# Reshaping a minibinder against a ribosomal subunit interface protein

Our target is a ribosomal subunit interface protein from Chlorobium phaeobacteroides, or possibly one domain of it. The site lies where a helix runs alongside an exposed beta strand, and our binder is a small protein of 85 residues. All the structures and binding effects we discuss are computed, and none is measured.

Target sequence: MIANRNNELNQYAEAIIRDLLDRFSERITRVEIHLSDENSDNKSGIDDKRCLIEVRLVSHQPIVSTHQAATIEQAIDGAAKIMVHTLDSTISRLDKYD

Starting binder: QNLATIIFERFRTSSGLPYPIFFASNPGAPPLTDAEIDALFESEEFKKAGVGKFSKKDLEELKAIIRKNVAEHGINPVFLKRVPQ

Computed backbone of the complex, before any changes:
Amino acid sequence: MIANRNNELNQYAEAIIRDLLDRFSERITRVEIHLSDENSDNKSGIDDKRCLIEVRLVSHQPIVSTHQAATIEQAIDGAAKIMVHTLDSTISRLDKYD
Amino acid sequence: QNLATIIFERFRTSSGLPYPIFFASNPGAPPLTDAEIDALFESEEFKKAGVGKFSKKDLEELKAIIRKNVAEHGINPVFLKRVPQ
């Protein structure tokens, strides 16, 4: 019932976390994924699902990405793409100037 | 409105062995009590997972990490026994 739907969301988010760890392994110490419904009167009911990802790194301040979309899966995918891009850039700079 | 929270945290034993920990929100399941958290480490599933490489200090640090995340986020460890090395 409700537990099955949450298991699907948890598994989807876990896969995103595992992809981040596969790419950036030793530098990541913690990942948080927060999923929410931002359905408010100020929105026309479009793109009301939000994903926020926070990644904590070794020897660098945490990095945060957010994305809103019509479905929770799209919100997750968008936030993950932003996070990958930011991590690539951040880690490249750390390696270059270390 | 919060729909779900998923957290990964990397614990390292005193010998340097990494141990990844997952937490996830589960509507309708209350946060574990301190006694229930302690009991996770007495289960046959924990012992079978080959996690007997923890010193007493490592176990107390791991329990503290779990207690902190449970207290701060209202979420429980989900993948303790499934997480690969």

The binder's first strand pairs, backbone to backbone, with the target's strand from Thr29 to Asp37, while its second strand faces the helix. Every swap is on the binder, and each trial is compared with the best design so far, which we call the working design.

## Alanine 4 to methionine, phenylalanine 22 to glutamine

We begin with one change in each of those binder strands. The predicted effect on the hold on the target: looser. Met4 keeps alanine's contact with target Leu35 and also reaches the helix at Asn6, Leu9 and Asn10. Gln22 hydrogen-bonds to target Glu14 but gives up the ring's contact with Ile17. That hydrophobic loss may outweigh the gains.

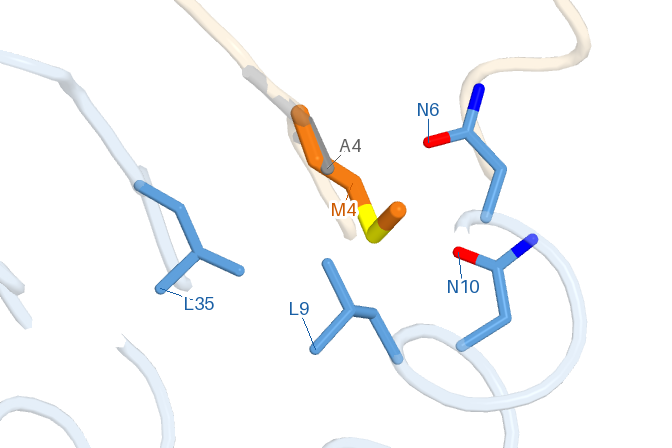
Alanine 4 to methionine near target Asn6, Leu9, Asn10 and Leu35, with the old side chain gray, the new one orange and target residues blue. These views use one predicted model apiece and draw its polar contacts as dashes; the text counts only contacts that most of the models share.

## Glutamine 1 to leucine, phenylalanine 22 to isoleucine

This variant should bind less tightly than the working design, still our starting sequence. Leu1 preserves the backbone hydrogen bond to target Asp37. Ile22 touches target Glu14 but no longer Ile17, so being hydrophobic may not be enough here without the ring's reach.

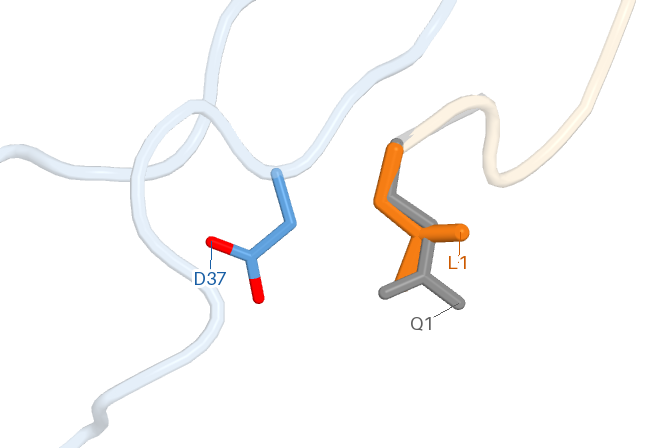
Glutamine 1 to leucine beside target Asp37.

## Isoleucine 6 to valine, isoleucine 7 to proline

Under these swaps, predicted binding is far worse, and the binder cannot be placed reliably. Originally, Ile6 meets target Asn10 and Ala13, while Ile7 lies against target Arg30 and Glu32. Proline restricts the backbone and has no amide hydrogen, so it probably disrupts the pairing strand.

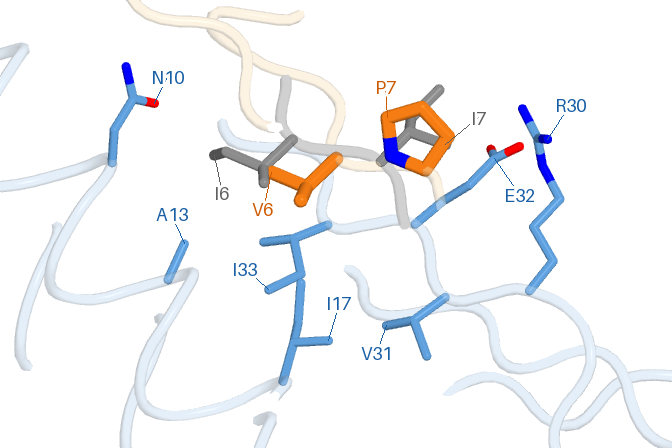
Isoleucine 6 to valine and isoleucine 7 to proline, with target Asn10, Ala13 and Arg30 through Ile33.

## Threonine 5 to tryptophan, alanine 24 to serine

Now we change to a big ring and a small hydroxyl. The predicted hold: much looser. Trp5 still rests against target His34 but loses threonine's hydrogen bond to it. Position 24 only grazes target Asn10 either way, so the lost bond or the added bulk is the likelier cause.

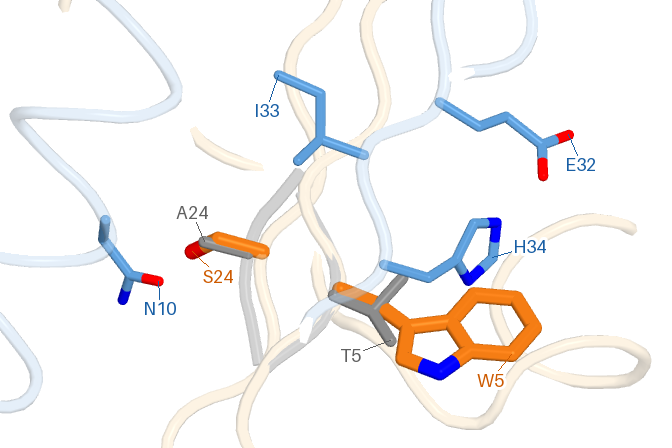
Threonine 5 to tryptophan and alanine 24 to serine, near target His34 and Asn10.

## Leucine 3 to alanine, proline 27 to alanine

The double alanine variant should bind less tightly than the working design. Leu3 covers target Leu35, Ser36 and Asp37, whereas alanine hardly reaches the strand and loses the backbone bond to Leu35. In the binder's loop, Ala27 retains little of proline's contact with target Asn6. Binder Ile6 also leaves target Asn10, so this end probably fits less snugly.

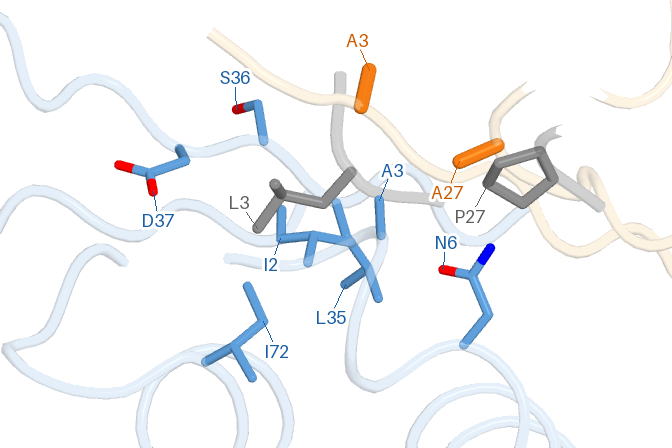
Leucine 3 and proline 27 to alanine, near target Asn6, Leu35, Ser36 and Asp37.

## Glutamine 1 to isoleucine, arginine 12 to alanine

Under this pair, predicted binding is far worse. Ile1 keeps the backbone bond to target Asp37, which needs no particular side chain. Ala12, however, cannot replace arginine's salt bridge with target Glu26, and that missing charge is our main suspect.

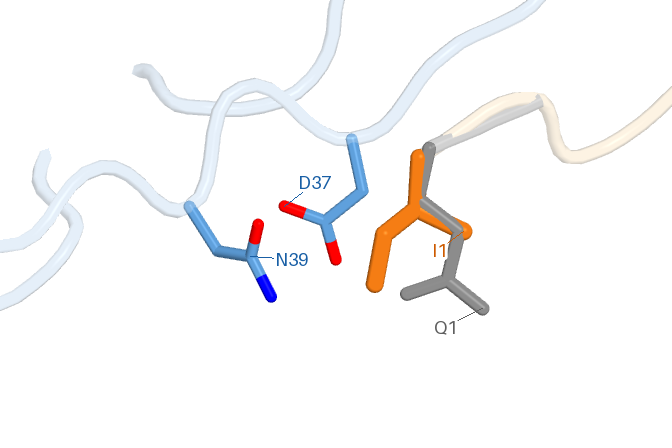
Glutamine 1 to isoleucine beside target Asp37 and Asn39.

## Isoleucine 7 to phenylalanine, arginine 12 to histidine

Here both changes put rings on the first strand. The predicted hold: much looser. Phe7 meets target Arg30 and Glu32, just as isoleucine does. His12, shorter than arginine and usually neutral, makes no lasting contact. Again the bridge to target Glu26 disappears, though the bulk at 7 could also contribute.

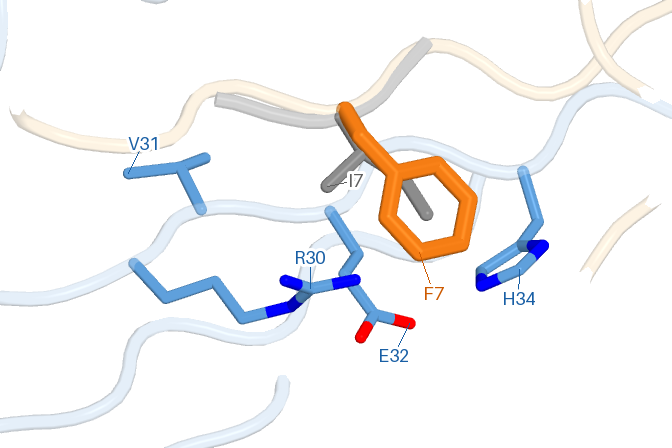
Isoleucine 7 to phenylalanine near target Arg30, Glu32 and His34.

## Arginine 10 to valine, alanine 24 to tryptophan

This variant should bind less tightly than the working design. Val10 maintains the pairing with target Thr29 but cannot make arginine's hydrogen bonds to the backbone of target Ser25 and Ile28. Trp24 gains a fuller contact with target Asn10, which apparently does not compensate.

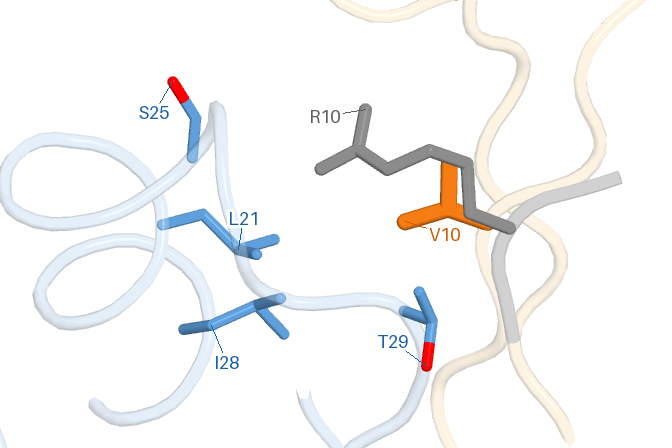
Arginine 10 to valine near target Leu21, Ser25, Ile28 and Thr29.

## Asparagine 2 to alanine, isoleucine 7 to valine

Under these swaps, predicted binding is essentially unaffected, and we keep the working design. Position 2 only brushes target Leu35 and Ser36, before and after. Valine, branched and suited to strands like isoleucine, preserves the contacts with target Arg30 and Glu32.

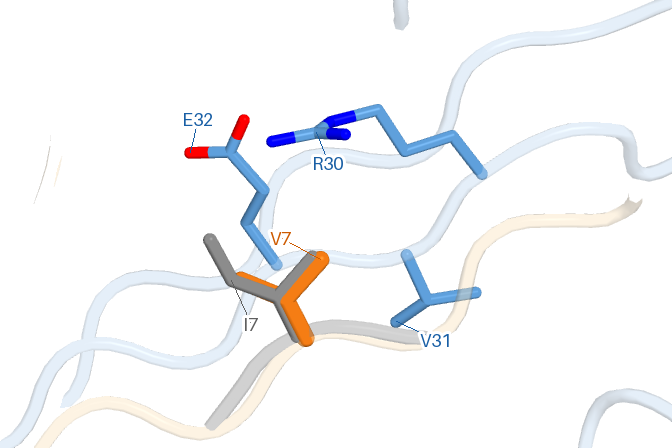
Isoleucine 7 to valine beside target Arg30, Val31 and Glu32.

## Phenylalanine 8 to tryptophan, proline 18 to glutamate

The changes are a larger ring and a new charge. The predicted hold: looser. Phe8 sits between the target's helix and strand, against Ile17, Leu21, Arg30 and Val31. Tryptophan adds target Ile28 and Thr29 but loses the side-chain contact with Val31, so it may fit less well. Position 18, in the binder's second strand, stays off the target, though replacing proline could affect the fold.

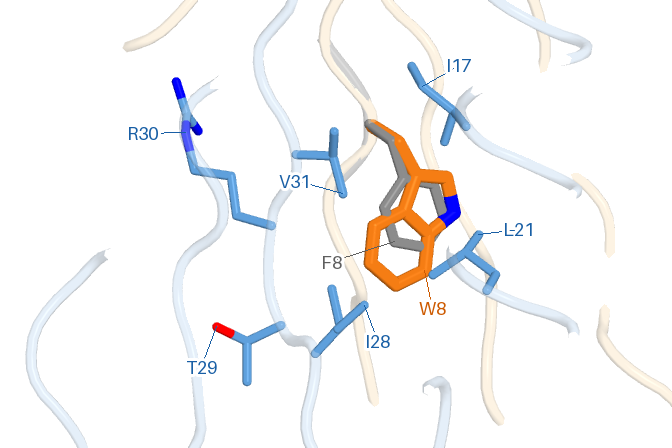
Phenylalanine 8 to tryptophan among target Ile17, Leu21 and Ile28 through Val31.

## Threonine 5 to valine, phenylalanine 8 to arginine

This variant should bind far less tightly than the working design, and no dependable arrangement of the complex emerges. Valine lacks the hydroxyl that bonds to target His34. Arginine would bring a charge into the hydrophobic patch at target Ile17 and Leu21, close to the positive Arg30. Either could be damaging.

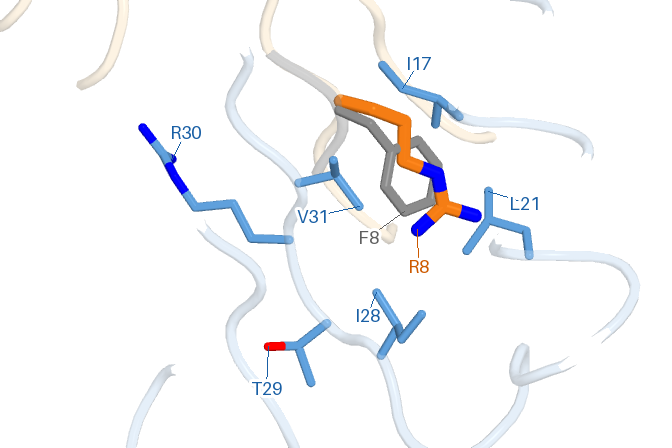
Phenylalanine 8 to arginine near target Ile17, Leu21, Arg30 and Val31.

## Glutamate 9 to glycine, asparagine 69 to lysine

Under this pair, predicted binding is far worse. Both original residues engage target Arg30: Glu9 through a salt bridge, and Asn69, from the binder's third helix, through a hydrogen bond. Glycine removes the bridge and may loosen the strand, while lysine sets positive beside positive. A new bond from binder Asn26 to target Asn6 seems small compensation.

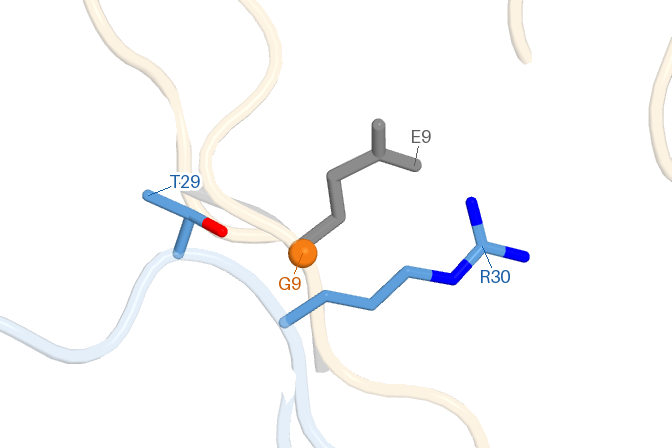
Glutamate 9 to glycine beside target Thr29 and Arg30.

## Leucine 3 to serine, glutamate 9 to tyrosine

Next we change two well-separated points on the pairing strand. The predicted hold: much looser, with the binder's position left uncertain. We can only infer why: serine is too small to cover target Leu35 through Asp37 as leucine does, and neutral tyrosine cannot form the salt bridge with target Arg30.

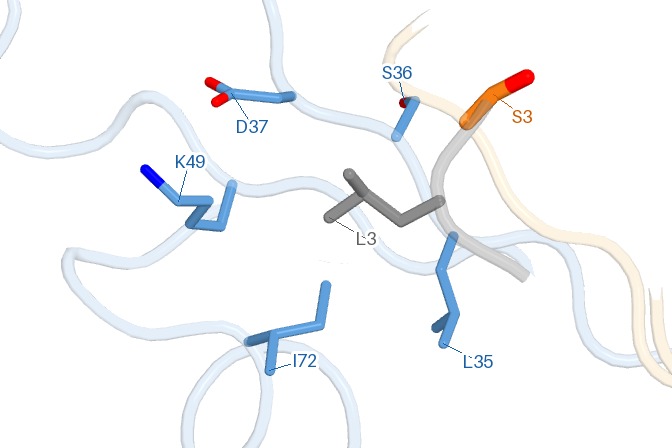
Leucine 3 to serine near target Leu35, Ser36, Asp37, Lys49 and Ile72.

## Arginine 10 to phenylalanine, arginine 12 to lysine

This variant should bind less tightly than the working design. Phe10 finds target Leu21 and remains paired with Thr29, but loses the hydrogen bonds to target Ser25 and Ile28. Lys12 keeps the positive charge without holding on to target Glu26. Arginine's long reach and forked tip may matter at both positions.

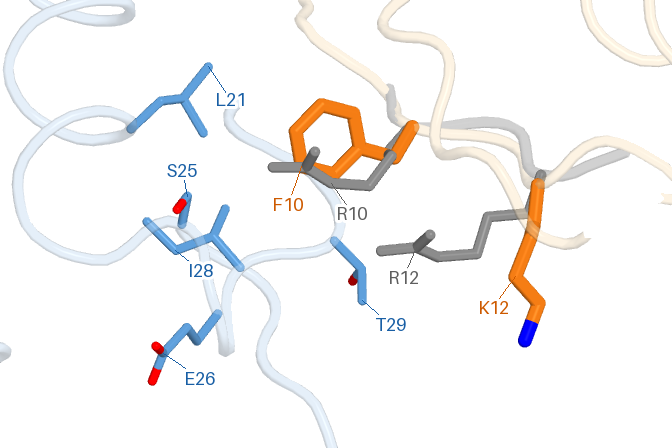
Arginine 10 to phenylalanine and arginine 12 to lysine, near target Leu21, Ser25, Glu26, Ile28 and Thr29.

## Alanine 4 to lysine, glutamate 9 to tryptophan

Under these swaps, predicted binding is far worse. Lys4 keeps the contact with target Leu35, reaches Leu9, and hydrogen-bonds to Asn6 and Asn10, while binder Ile6 loses touch with that same Asn10. Trp9 leans on target Arg30 but offers no opposite charge. As with glycine and tyrosine, the missing salt bridge is a plausible cause.

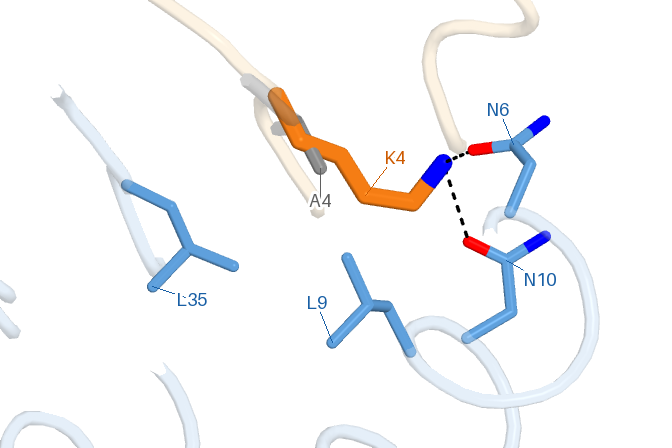
Alanine 4 to lysine among target Asn6, Leu9, Asn10 and Leu35.

## Phenylalanine 8 to methionine, phenylalanine 79 to serine

This time we change two rings into slimmer side chains. The predicted hold: tighter, so this becomes the working design. Met8 retains target Ile17, Leu21 and Arg30, and keeps its backbone bond to Val31 while giving up the side-chain contact there. Its flexibility may suit the patch. In the binder's third strand, Ser79 hydrogen-bonds to target Arg18, where phenylalanine has no steady partner. We cannot divide the credit between them.

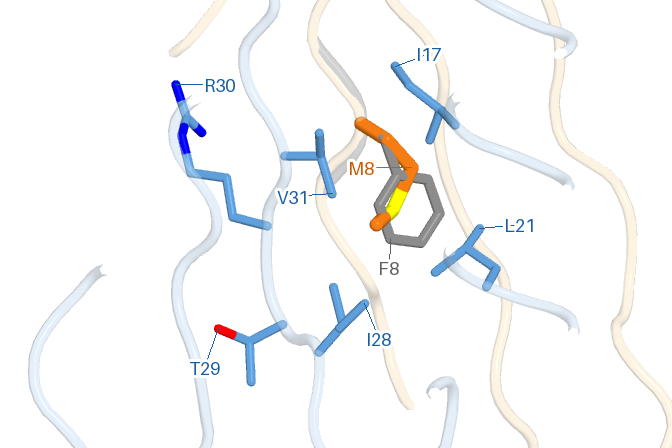
Phenylalanine 8 to methionine near target Ile17, Leu21, Arg30 and Val31.

## Proline 20 to tyrosine, alanine 71 to lysine

This variant should bind more tightly than the working design, and we carry both swaps forward alongside Met8 and Ser79. Proline only skims target Leu21, whereas the tyrosine ring settles against it, plausibly covering more hydrophobic surface. Position 71, in the third helix, has no stable target contact before or after, though an indirect contribution remains possible.

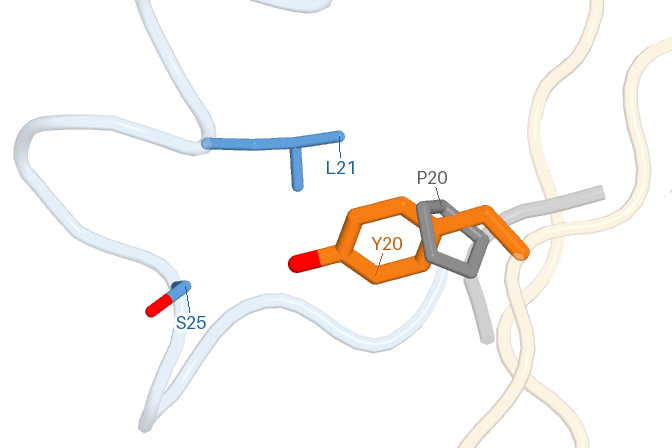
Proline 20 to tyrosine beside target Leu21 and Ser25.

## Methionine 8 to glutamate, phenylalanine 22 to tryptophan

Under this pair, predicted binding is worse than for our updated working design. Glu8 keeps only the backbone bond to target Val31, abandoning Ile17, Leu21 and Arg30. Trp22 retains target Glu14 and Ile17 but loses Arg18, which Phe22 now reaches. Binder Tyr20 also slips off target Leu21. A charge seems poorly suited to this hydrophobic patch.

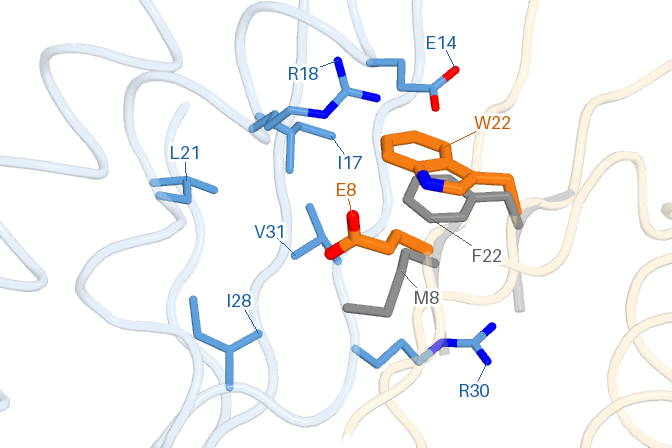
Methionine 8 to glutamate and phenylalanine 22 to tryptophan, near target Glu14, Ile17, Arg18, Leu21 and Val31.

## Isoleucine 7 to asparagine, methionine 8 to isoleucine

Here we change neighbours in the pairing strand. The predicted hold: much looser. Asn7 keeps target Glu32 but loses Arg30, while Ile8 touches target Ile17 and Val31 but misses Leu21 and Arg30. Binder Ile6 also leaves the target's helix, and binder Arg10 loses its backbone bond to target Thr29. The whole strand appears less well seated.

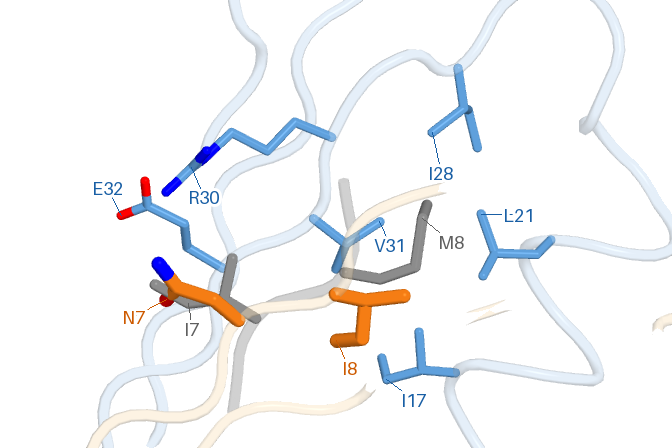
Isoleucine 7 to asparagine and methionine 8 to isoleucine, near target Ile17, Leu21, Arg30, Val31 and Glu32.

## The final design and what the target wants

The best design overall carries phenylalanine 8 to methionine, proline 20 to tyrosine, alanine 71 to lysine and phenylalanine 79 to serine. It is predicted to bind far better than the start, with a confidently modelled interface.

Final binder: QNLATIIMERFRTSSGLPYYIFFASNPGAPPLTDAEIDALFESEEFKKAGVGKFSKKDLEELKAIIRKNVKEHGINPVSLKRVPQ

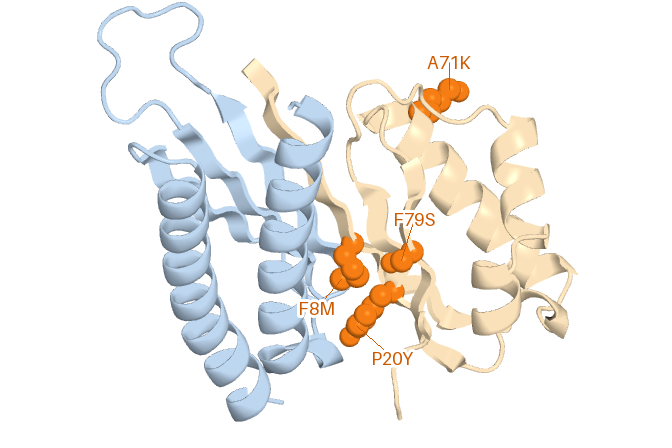
The whole final complex, with the target pale blue, the binder pale orange and the side chains that differ from the start as orange spheres.

So what do the predictions favor? Since the swaps come in pairs, each preference is an inference. The foundation is an unbroken binder strand paired with the target's Thr29 to Asp37, with leucine at 3, isoleucine at 6, and isoleucine or valine at 7. Over target Ile17 and Leu21, they favor fitted hydrophobic side chains: methionine at 8, tyrosine at 20 and phenylalanine at 22.

Around that core, they favor polar partners. Binder Glu9 pairs with target Arg30, supported by hydrogen bonds from binder Asn69 and His73, and binder Arg10 reaches the backbone of target Ser25. Thr5 and Arg12 also look worth keeping, although their bonds to target His34 and Glu26 are absent from the final model, as is the one from Ser79 to target Arg18.

The predictions argue against proline within the pairing strand, a charge at 8, a very small residue at 3, and losing the acid opposite target Arg30 or adding a positive charge beside it. They also caution against bulk for its own sake, since a larger side chain can touch more of the target in a design that fares worse.